Designing a minibinder against a head-to-tail stopper

The target is a head-to-tail stopper, a kind of protein found where the head of a bacteriophage joins its tail.

Its sequence, which may cover only one domain, is: MNEQDVNRLNTWHFILARPSEIILTPRNREKTTGGGWKYVELPPRPPQTLRIIELGMNTTPPILTLTDGKQREVEFWLLGPWDAQIEIDDIWTATDGRVWQVGDIIRDNGYETRALVTERGK

The starting binder, a helical protein of 65 residues, is: MSEEEIRRRAEELSREFRRAAEAGDKERALRLSAEFYLLVEGNGADPSDYYDAFEEMYMTLFRMR

Predicted complex (target, then binder):
Amino acid sequence: MNEQDVNRLNTWHFILARPSEIILTPRNREKTTGGGWKYVELPPRPPQTLRIIELGMNTTPPILTLTDGKQREVEFWLLGPWDAQIEIDDIWTATDGRVWQVGDIIRDNGYETRALVTERGK
Amino acid sequence: MSEEEIRRRAEELSREFRRAAEAGDKERALRLSAEFYLLVEGNGADPSDYYDAFEEMYMTLFRMR
């Protein structure tokens, strides 16, 4: 088993230690008849097993620049496998009714996908 | 293999993993984590009994990246 395979297995088992089943809804930006733009929701992605990773109490939250130019603090990370189906602007609604959106994606190591998440409308 | 033997071998692997990590031996630490995974999954053990070890190994390897 090569190093990449082992890292992918380690990430997967870390996810399975604290899993969440999350259904992400991708979105496109489309122009309106009034000359502005809006998000249009697309069909939801398949359910995925991901891990929600909270920021540490002593961590300064990173700042996201969202697709519409607004700046938001990261609230938490989603950790997924290397081939997770997660993209910028994806959203999901938590059981408490809060809507989360993906502001950035990090796939720099071939082992895992890290998504930086903020609350929509905050 | 019995659950007791799996647990004993998992403890040995965990100790060797920690030694390799303390020595900065990333390649050995990575190989030992793979042996741990194969021990648990390859013998049909319940992964939930080993989640603390999985978290420790992941976080240790992450810090070594």

The site centers on a helical stretch near the target's N-terminus, running from about E3 to A17. Strand residues such as R51 and R114 and loop residues such as M1 and E112 lie around it. The binder faces this surface with its second and third helices. All structures and outcomes here are computed predictions, presumably reasonable but not measured. Each variant is compared with the parent, meaning the best design up to that point, and mutations are always in the binder.

The first variant changes F to I at position 54, in the third helix, and it ranks about level with the parent. F54 lies against the target's H13. Isoleucine is also hydrophobic, though smaller and branched, but the model cannot place this variant reliably, so its contacts are unknown. The mutation is not kept.

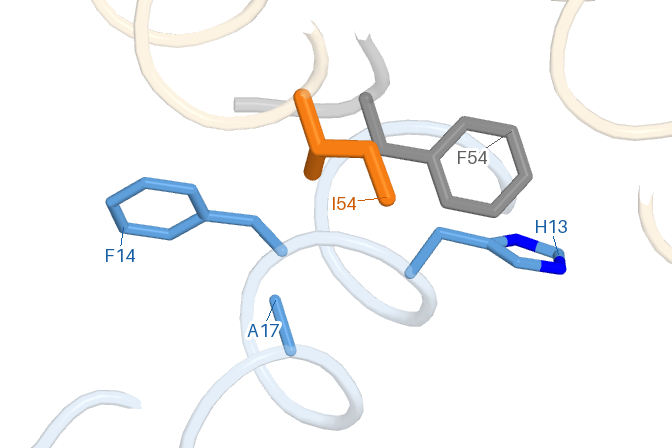
F to I at position 54 beside the target's H13, F14 and A17, with the old side chain in gray, the new one in orange and target residues in blue, as in all the close-ups. Each close-up shows one of several predicted models, with close polar atoms joined by dashes; the description keeps to bonds found in a majority of the models.

Changing Y to S at position 51, one turn earlier in that helix, also leaves the prediction essentially unchanged. The tyrosine rests on the target's A17. Serine removes the ring, and the resulting complex is too uncertain to interpret. The starting design remains the parent.

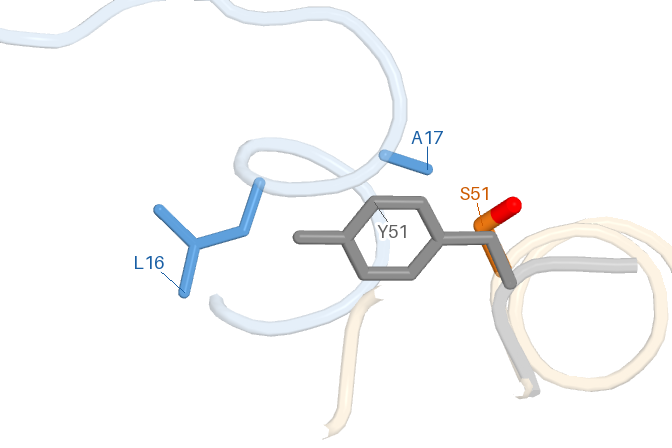
Y to S at position 51, with the target's L16 and A17.

The next variant combines A to E at position 34, F to I at position 54 and F to K at position 62, and the modelled interaction gets stronger. In the second helix, A34 touches the target's V6, while the longer E34 reaches M1 as well. I54 keeps the contact with the target's H13 and adds F14. Late in the third helix, F62 only grazes the target's E112 and R114, whereas K62 forms a salt bridge with E112 and a hydrogen bond to Y111. The binder's K26 also pairs with the target's E3. A lysine beside an acidic loop residue makes chemical sense, but no single mutation can be credited. All three are carried forward.

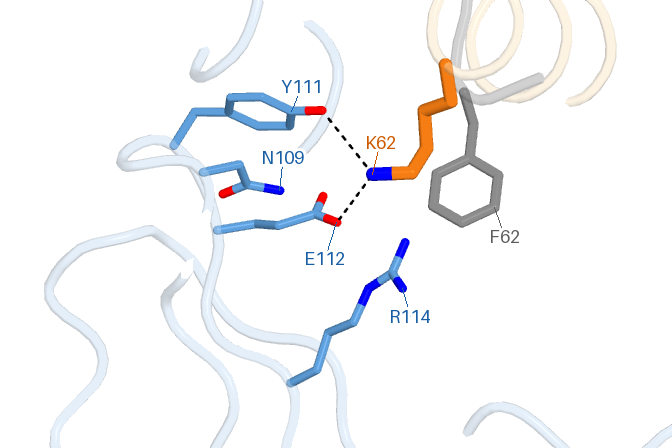
F to K at position 62, with the target's N109, Y111, E112 and R114.

With S to N at position 33, P to F at position 47 and I to A at position 54, the design falls far behind in the prediction. In the parent, S33 in the second helix hydrogen-bonds to the target's N10, P47 early in the third helix meets H13 and L16, and I54 covers H13 and F14. The variant has no dependable pose. Crowding by the two larger residues and a gap left by alanine are all possible, and the parent stays.

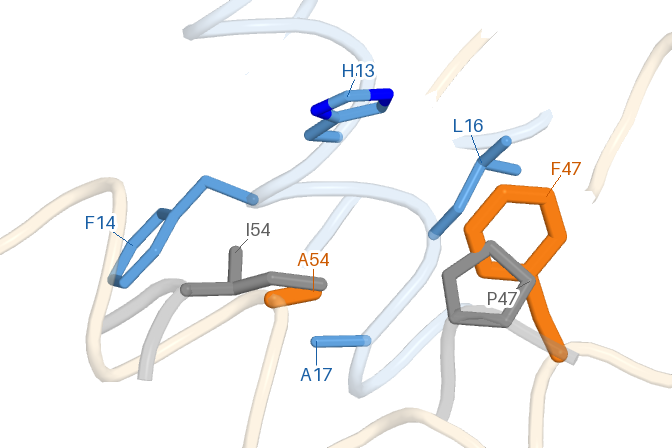
P to F at position 47 and I to A at position 54, with the target's H13, F14, L16 and A17.

Another variant carries Y to W at position 37, S to T at position 48 and Y to I at position 58. The calculation strongly disfavors it. Y37, in the second helix, lies across the target's L9, N10 and H13. In the third helix, S48 touches the target's A17, and Y58 sits against T11 and F14 while hydrogen-bonding to E112. Isoleucine cannot make that bond, and tryptophan needs more room, but the model settles on no clear arrangement and the blame cannot be divided from this result. None is kept.

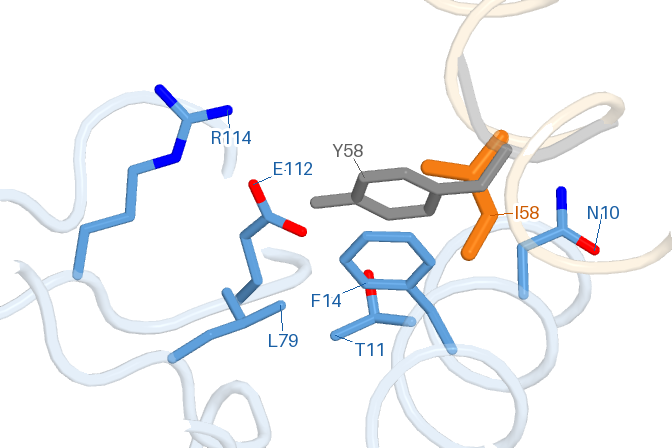
Y to I at position 58, laid onto the parent's pose, with the target's N10, T11, F14, L79, E112 and R114.

Mutating E to H at position 41, Y to Q at position 51 and I to T at position 54 gives a design that ranks lower. The parent's E41, in the second helix, touches and hydrogen-bonds to the target's H13. Y51 contacts the target's A17 and R18, with a hydrogen bond to the latter, and I54 supplies nonpolar surface to H13 and F14. The variant's placement is uncertain, so any of these changes could be responsible, and all are dropped.

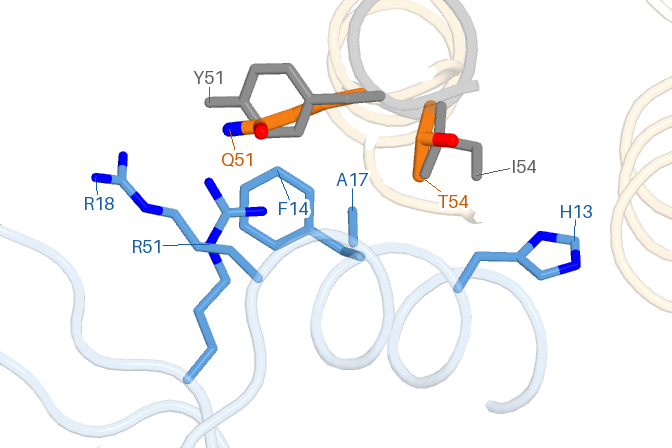
Y to Q at position 51 and I to T at position 54, with the target's H13, F14, A17, R18 and R51.

On its own, E to G at position 41 is predicted to bind more weakly. Glycine has no side chain to offer the target's H13, and it also tends to destabilize helices. Either effect could matter, and there is no trustworthy pose to separate them. E41 stays.

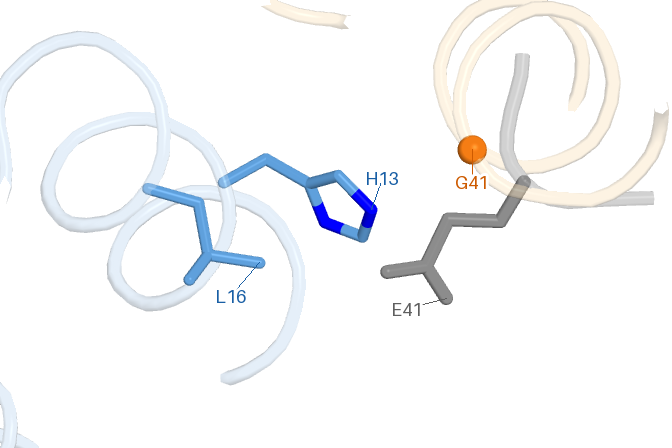
E to G at position 41, laid onto the parent's pose, with the target's H13 and L16.

A single mutation of Y to E at position 37 comes out ahead in the prediction. The tyrosine lies against the target's L9, N10 and H13 without hydrogen-bonding to them. The glutamate touches V6, N10 and H13, and hydrogen-bonds to both N10 and H13. The pose shifts, bringing the binder's L38 onto the target's M1, separating the binder's K26 and L30 from the target, and putting its E34 near the like charge of the target's E3. A carboxylate plausibly suits the polar side chains here well enough to outweigh those costs. This variant becomes the parent.

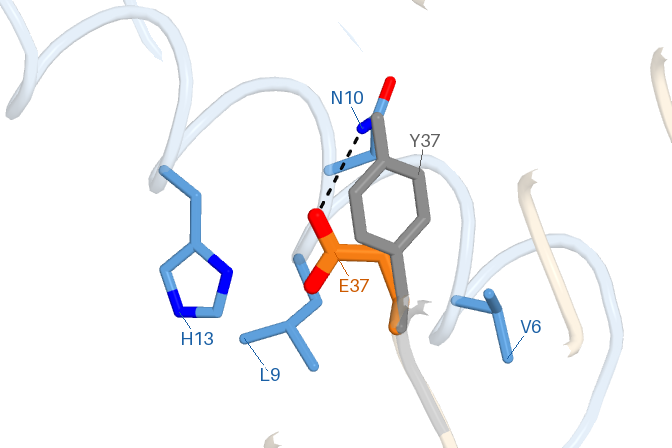
Y to E at position 37, with the old binder laid onto the new pose and the target's V6, L9, N10 and H13.

In this parent, Y to S at position 51 makes the modelled interaction much stronger. Y51 leans on the target's L16 and A17, while S51 only brushes A17. Elsewhere, the binder's K26 regains its salt bridge with the target's E3, its L30 returns to E3 and V6, and its E34 is no longer close to E3, although its E37 loses the bond to H13. One reading is that removing the ring lets the binder settle better along the target's helix. The same mutation makes no difference in the starting design, so its value depends on the surrounding sequence. S51 is carried forward.

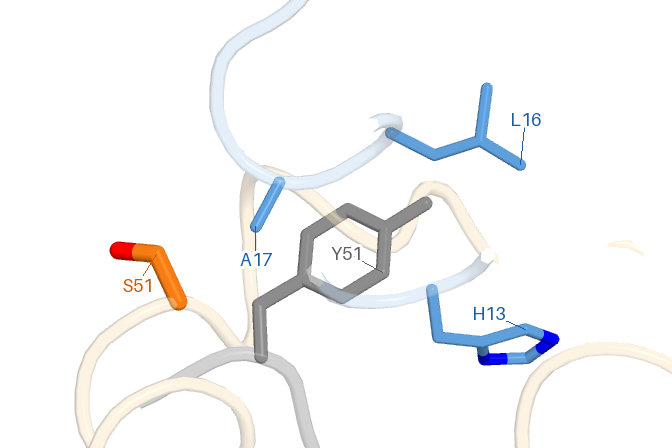
Y to S at position 51, with the target's H13, L16 and A17.

Taken alone, Y to I at position 58 ranks far lower. Tyrosine offers a broad ring to the target's T11 and F14 and a hydroxyl to E112, and isoleucine has neither feature. The model finds no convincing complex. This mutation could by itself account for the poor showing of the earlier triple variant that contains it. Y58 is retained.

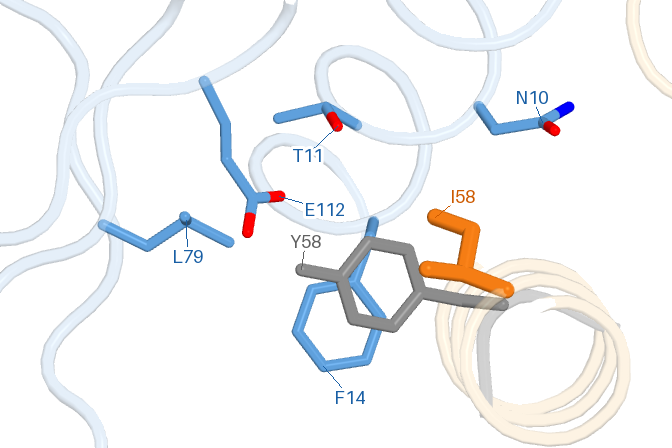
Y to I at position 58, laid onto the parent's pose, with the target's N10, T11, F14, L79 and E112.

The calculation is indifferent to L to Q at position 61, in the third helix. Both side chains make only glancing contact with the target's N10. Other contacts trade places: the binder's E37 regains its bond to the target's H13, for example, while its K26 loses the salt bridge with E3. Position 61 seems peripheral, and the parent is unchanged.

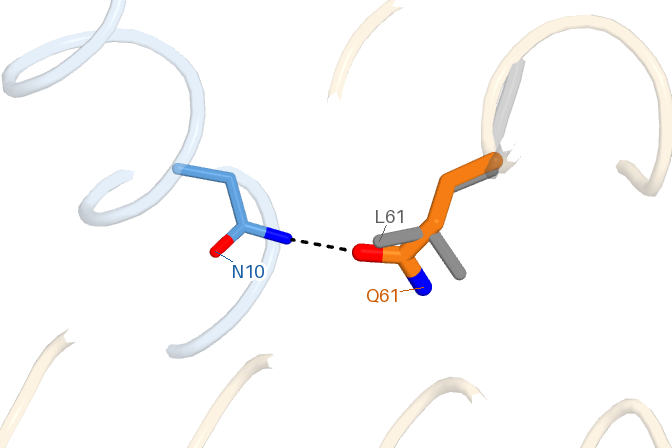
L to Q at position 61, with the target's N10.

When E goes to T at position 37, the modelled interaction gets weaker. Threonine still touches the target's L9 and H13 and hydrogen-bonds to H13, but it loses the glutamate's contact and hydrogen bond with N10. The binder's R65 also loses its bond to N10. Since neither tyrosine nor threonine bonds to the target's N10 from this position, that bond is a likely reason glutamate does better than both. E37 stays.

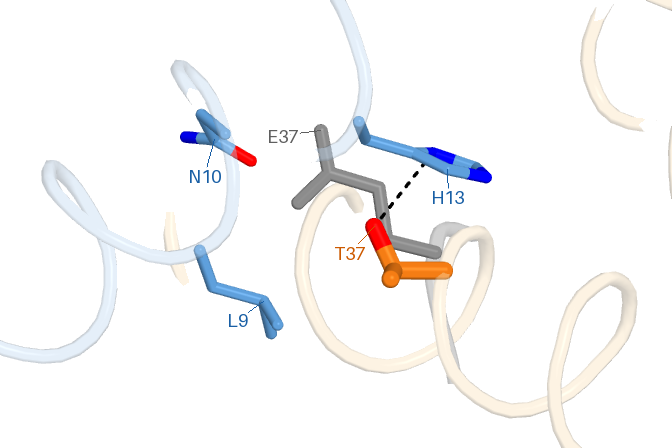
E to T at position 37, with the target's L9, N10 and H13.

S to V at position 33 is heavily disfavored by the calculation. Serine hydrogen-bonds to the target's N10, and valine replaces its hydroxyl with a bulkier, nonpolar branch. No reliable pose emerges, but a lost bond and crowding beside N10 are reasonable inferences. The earlier variant with asparagine here also fares badly, though it carries other mutations. The serine is kept.

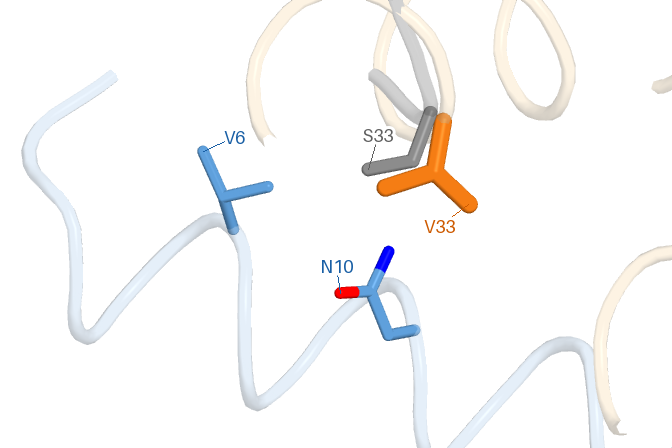
S to V at position 33, laid onto the parent's pose, with the target's V6 and N10.

At the binder's C-terminal tail, R to L at position 65 comes out behind in the prediction. The long, polar arginine hydrogen-bonds to the target's N7, N10 and Y111, whereas leucine scarcely reaches Y111. The binder's E37 also loses its bond to N10, and its K26 the salt bridge with E3. This polar patch appears to prefer a hydrogen-bond donor, and R65 remains.

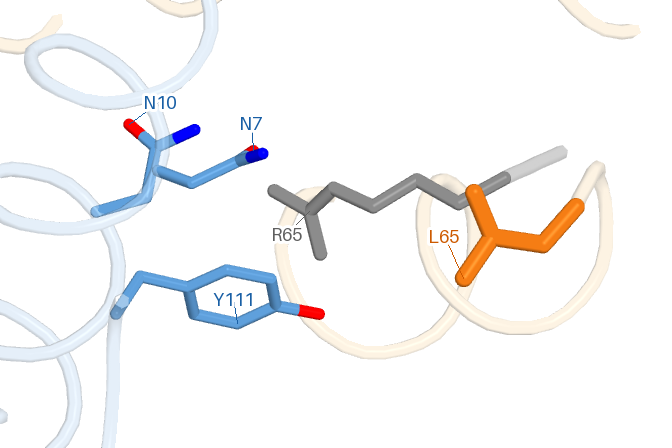
R to L at position 65, with the target's N7, N10 and Y111.

A variant with Y to K at position 58 is predicted to bind far more weakly. Lysine could in principle pair with the target's E112, but its narrow, flexible chain is probably a poor substitute for a ring against T11 and F14. The model cannot dock it with any certainty, and the parent stands.

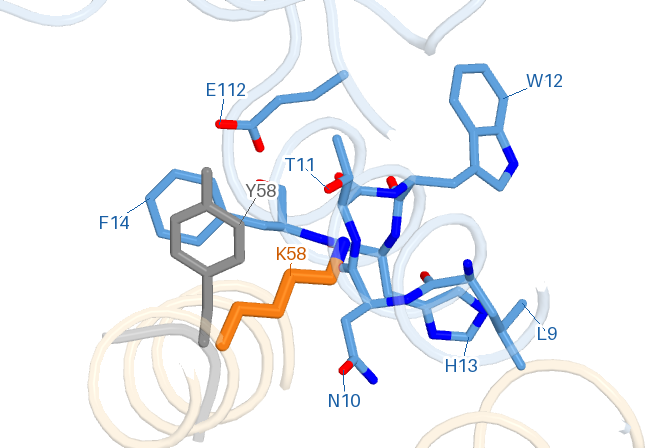
Y to K at position 58, laid onto the parent's pose, with the target's L9 through F14 and E112.

Replacing S with R at position 48 gives a design that ranks higher. Serine touches only the target's A17, while arginine keeps that contact and extends to P19, in the loop past the helix. No new salt bridge or hydrogen bond appears, so the gain probably comes from the long side chain covering more surface. R48 is carried forward.

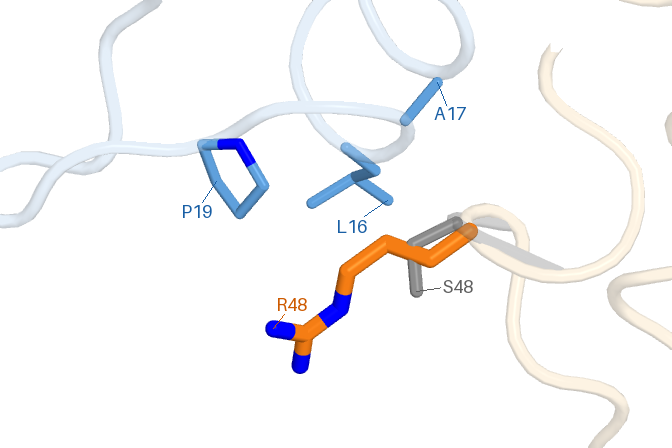
S to R at position 48, with the target's L16, A17 and P19.

With Y to R at position 58, the modelled interaction becomes much weaker, and the binder's placement is unresolved. Arginine can donate hydrogen bonds and complements the charge of the target's E112, yet it fares poorly, as isoleucine and lysine do. The likely requirement is tyrosine's combination of a ring against the target's T11 and F14 with a hydroxyl directed at E112. The mutation is discarded.

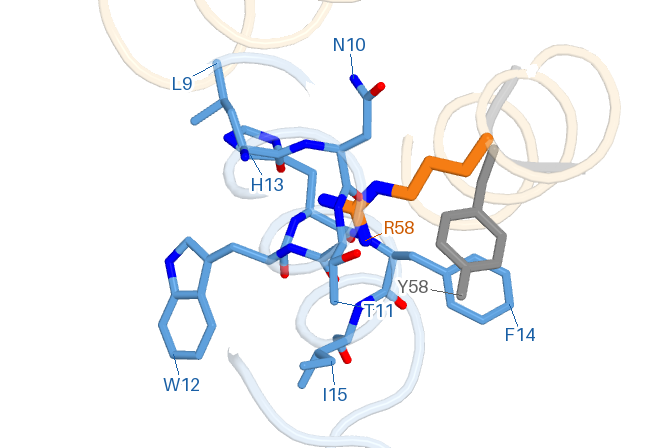
Y to R at position 58, laid onto the parent's pose, with the target's L9 through I15.

The best design overall is the variant that introduces R48. It differs from the start by A to E at position 34, Y to E at 37, S to R at 48, Y to S at 51, F to I at 54 and F to K at 62. It ranks far above the starting design, and its interface is predicted with confidence.

Its sequence is: MSEEEIRRRAEELSREFRRAAEAGDKERALRLSEEFELLVEGNGADPRDYSDAIEEMYMTLKRMR

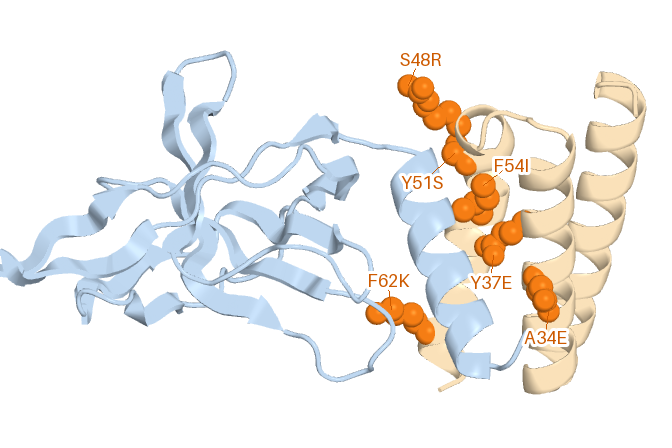
The whole final complex, with the target in pale blue, the binder in pale orange and the side chains that differ from the start as orange spheres.

The predictions favor a binder that meets the target's N10 with polar groups, namely a small serine at position 33 and a glutamate at 37. They favor tyrosine at 58, against the target's T11 and F14 and bonded to E112, with the binder's nonpolar I54 and M59 covering H13 and F14 nearby. Toward the end of the target's helix, they favor a long side chain at 48 that reaches P19 and, in the improved background, a small one at 51. Arginine at 65 is preferred to leucine, although its bonds are not evident in the final model.

Around this center, the binder's L30, E34 and L38 cover the target's N-terminal end, and salt bridges join binder K26 to target E3, binder E55 to target R51 and binder K62 to target E112. None of these positions is tested alone, and K62 also lies near the like charge of the target's R114. The calculation argues against replacing the tyrosine at 58 with an aliphatic or basic residue, putting valine at 33 or glycine at 41, and giving up the hydrogen bond from position 37 to the target's N10.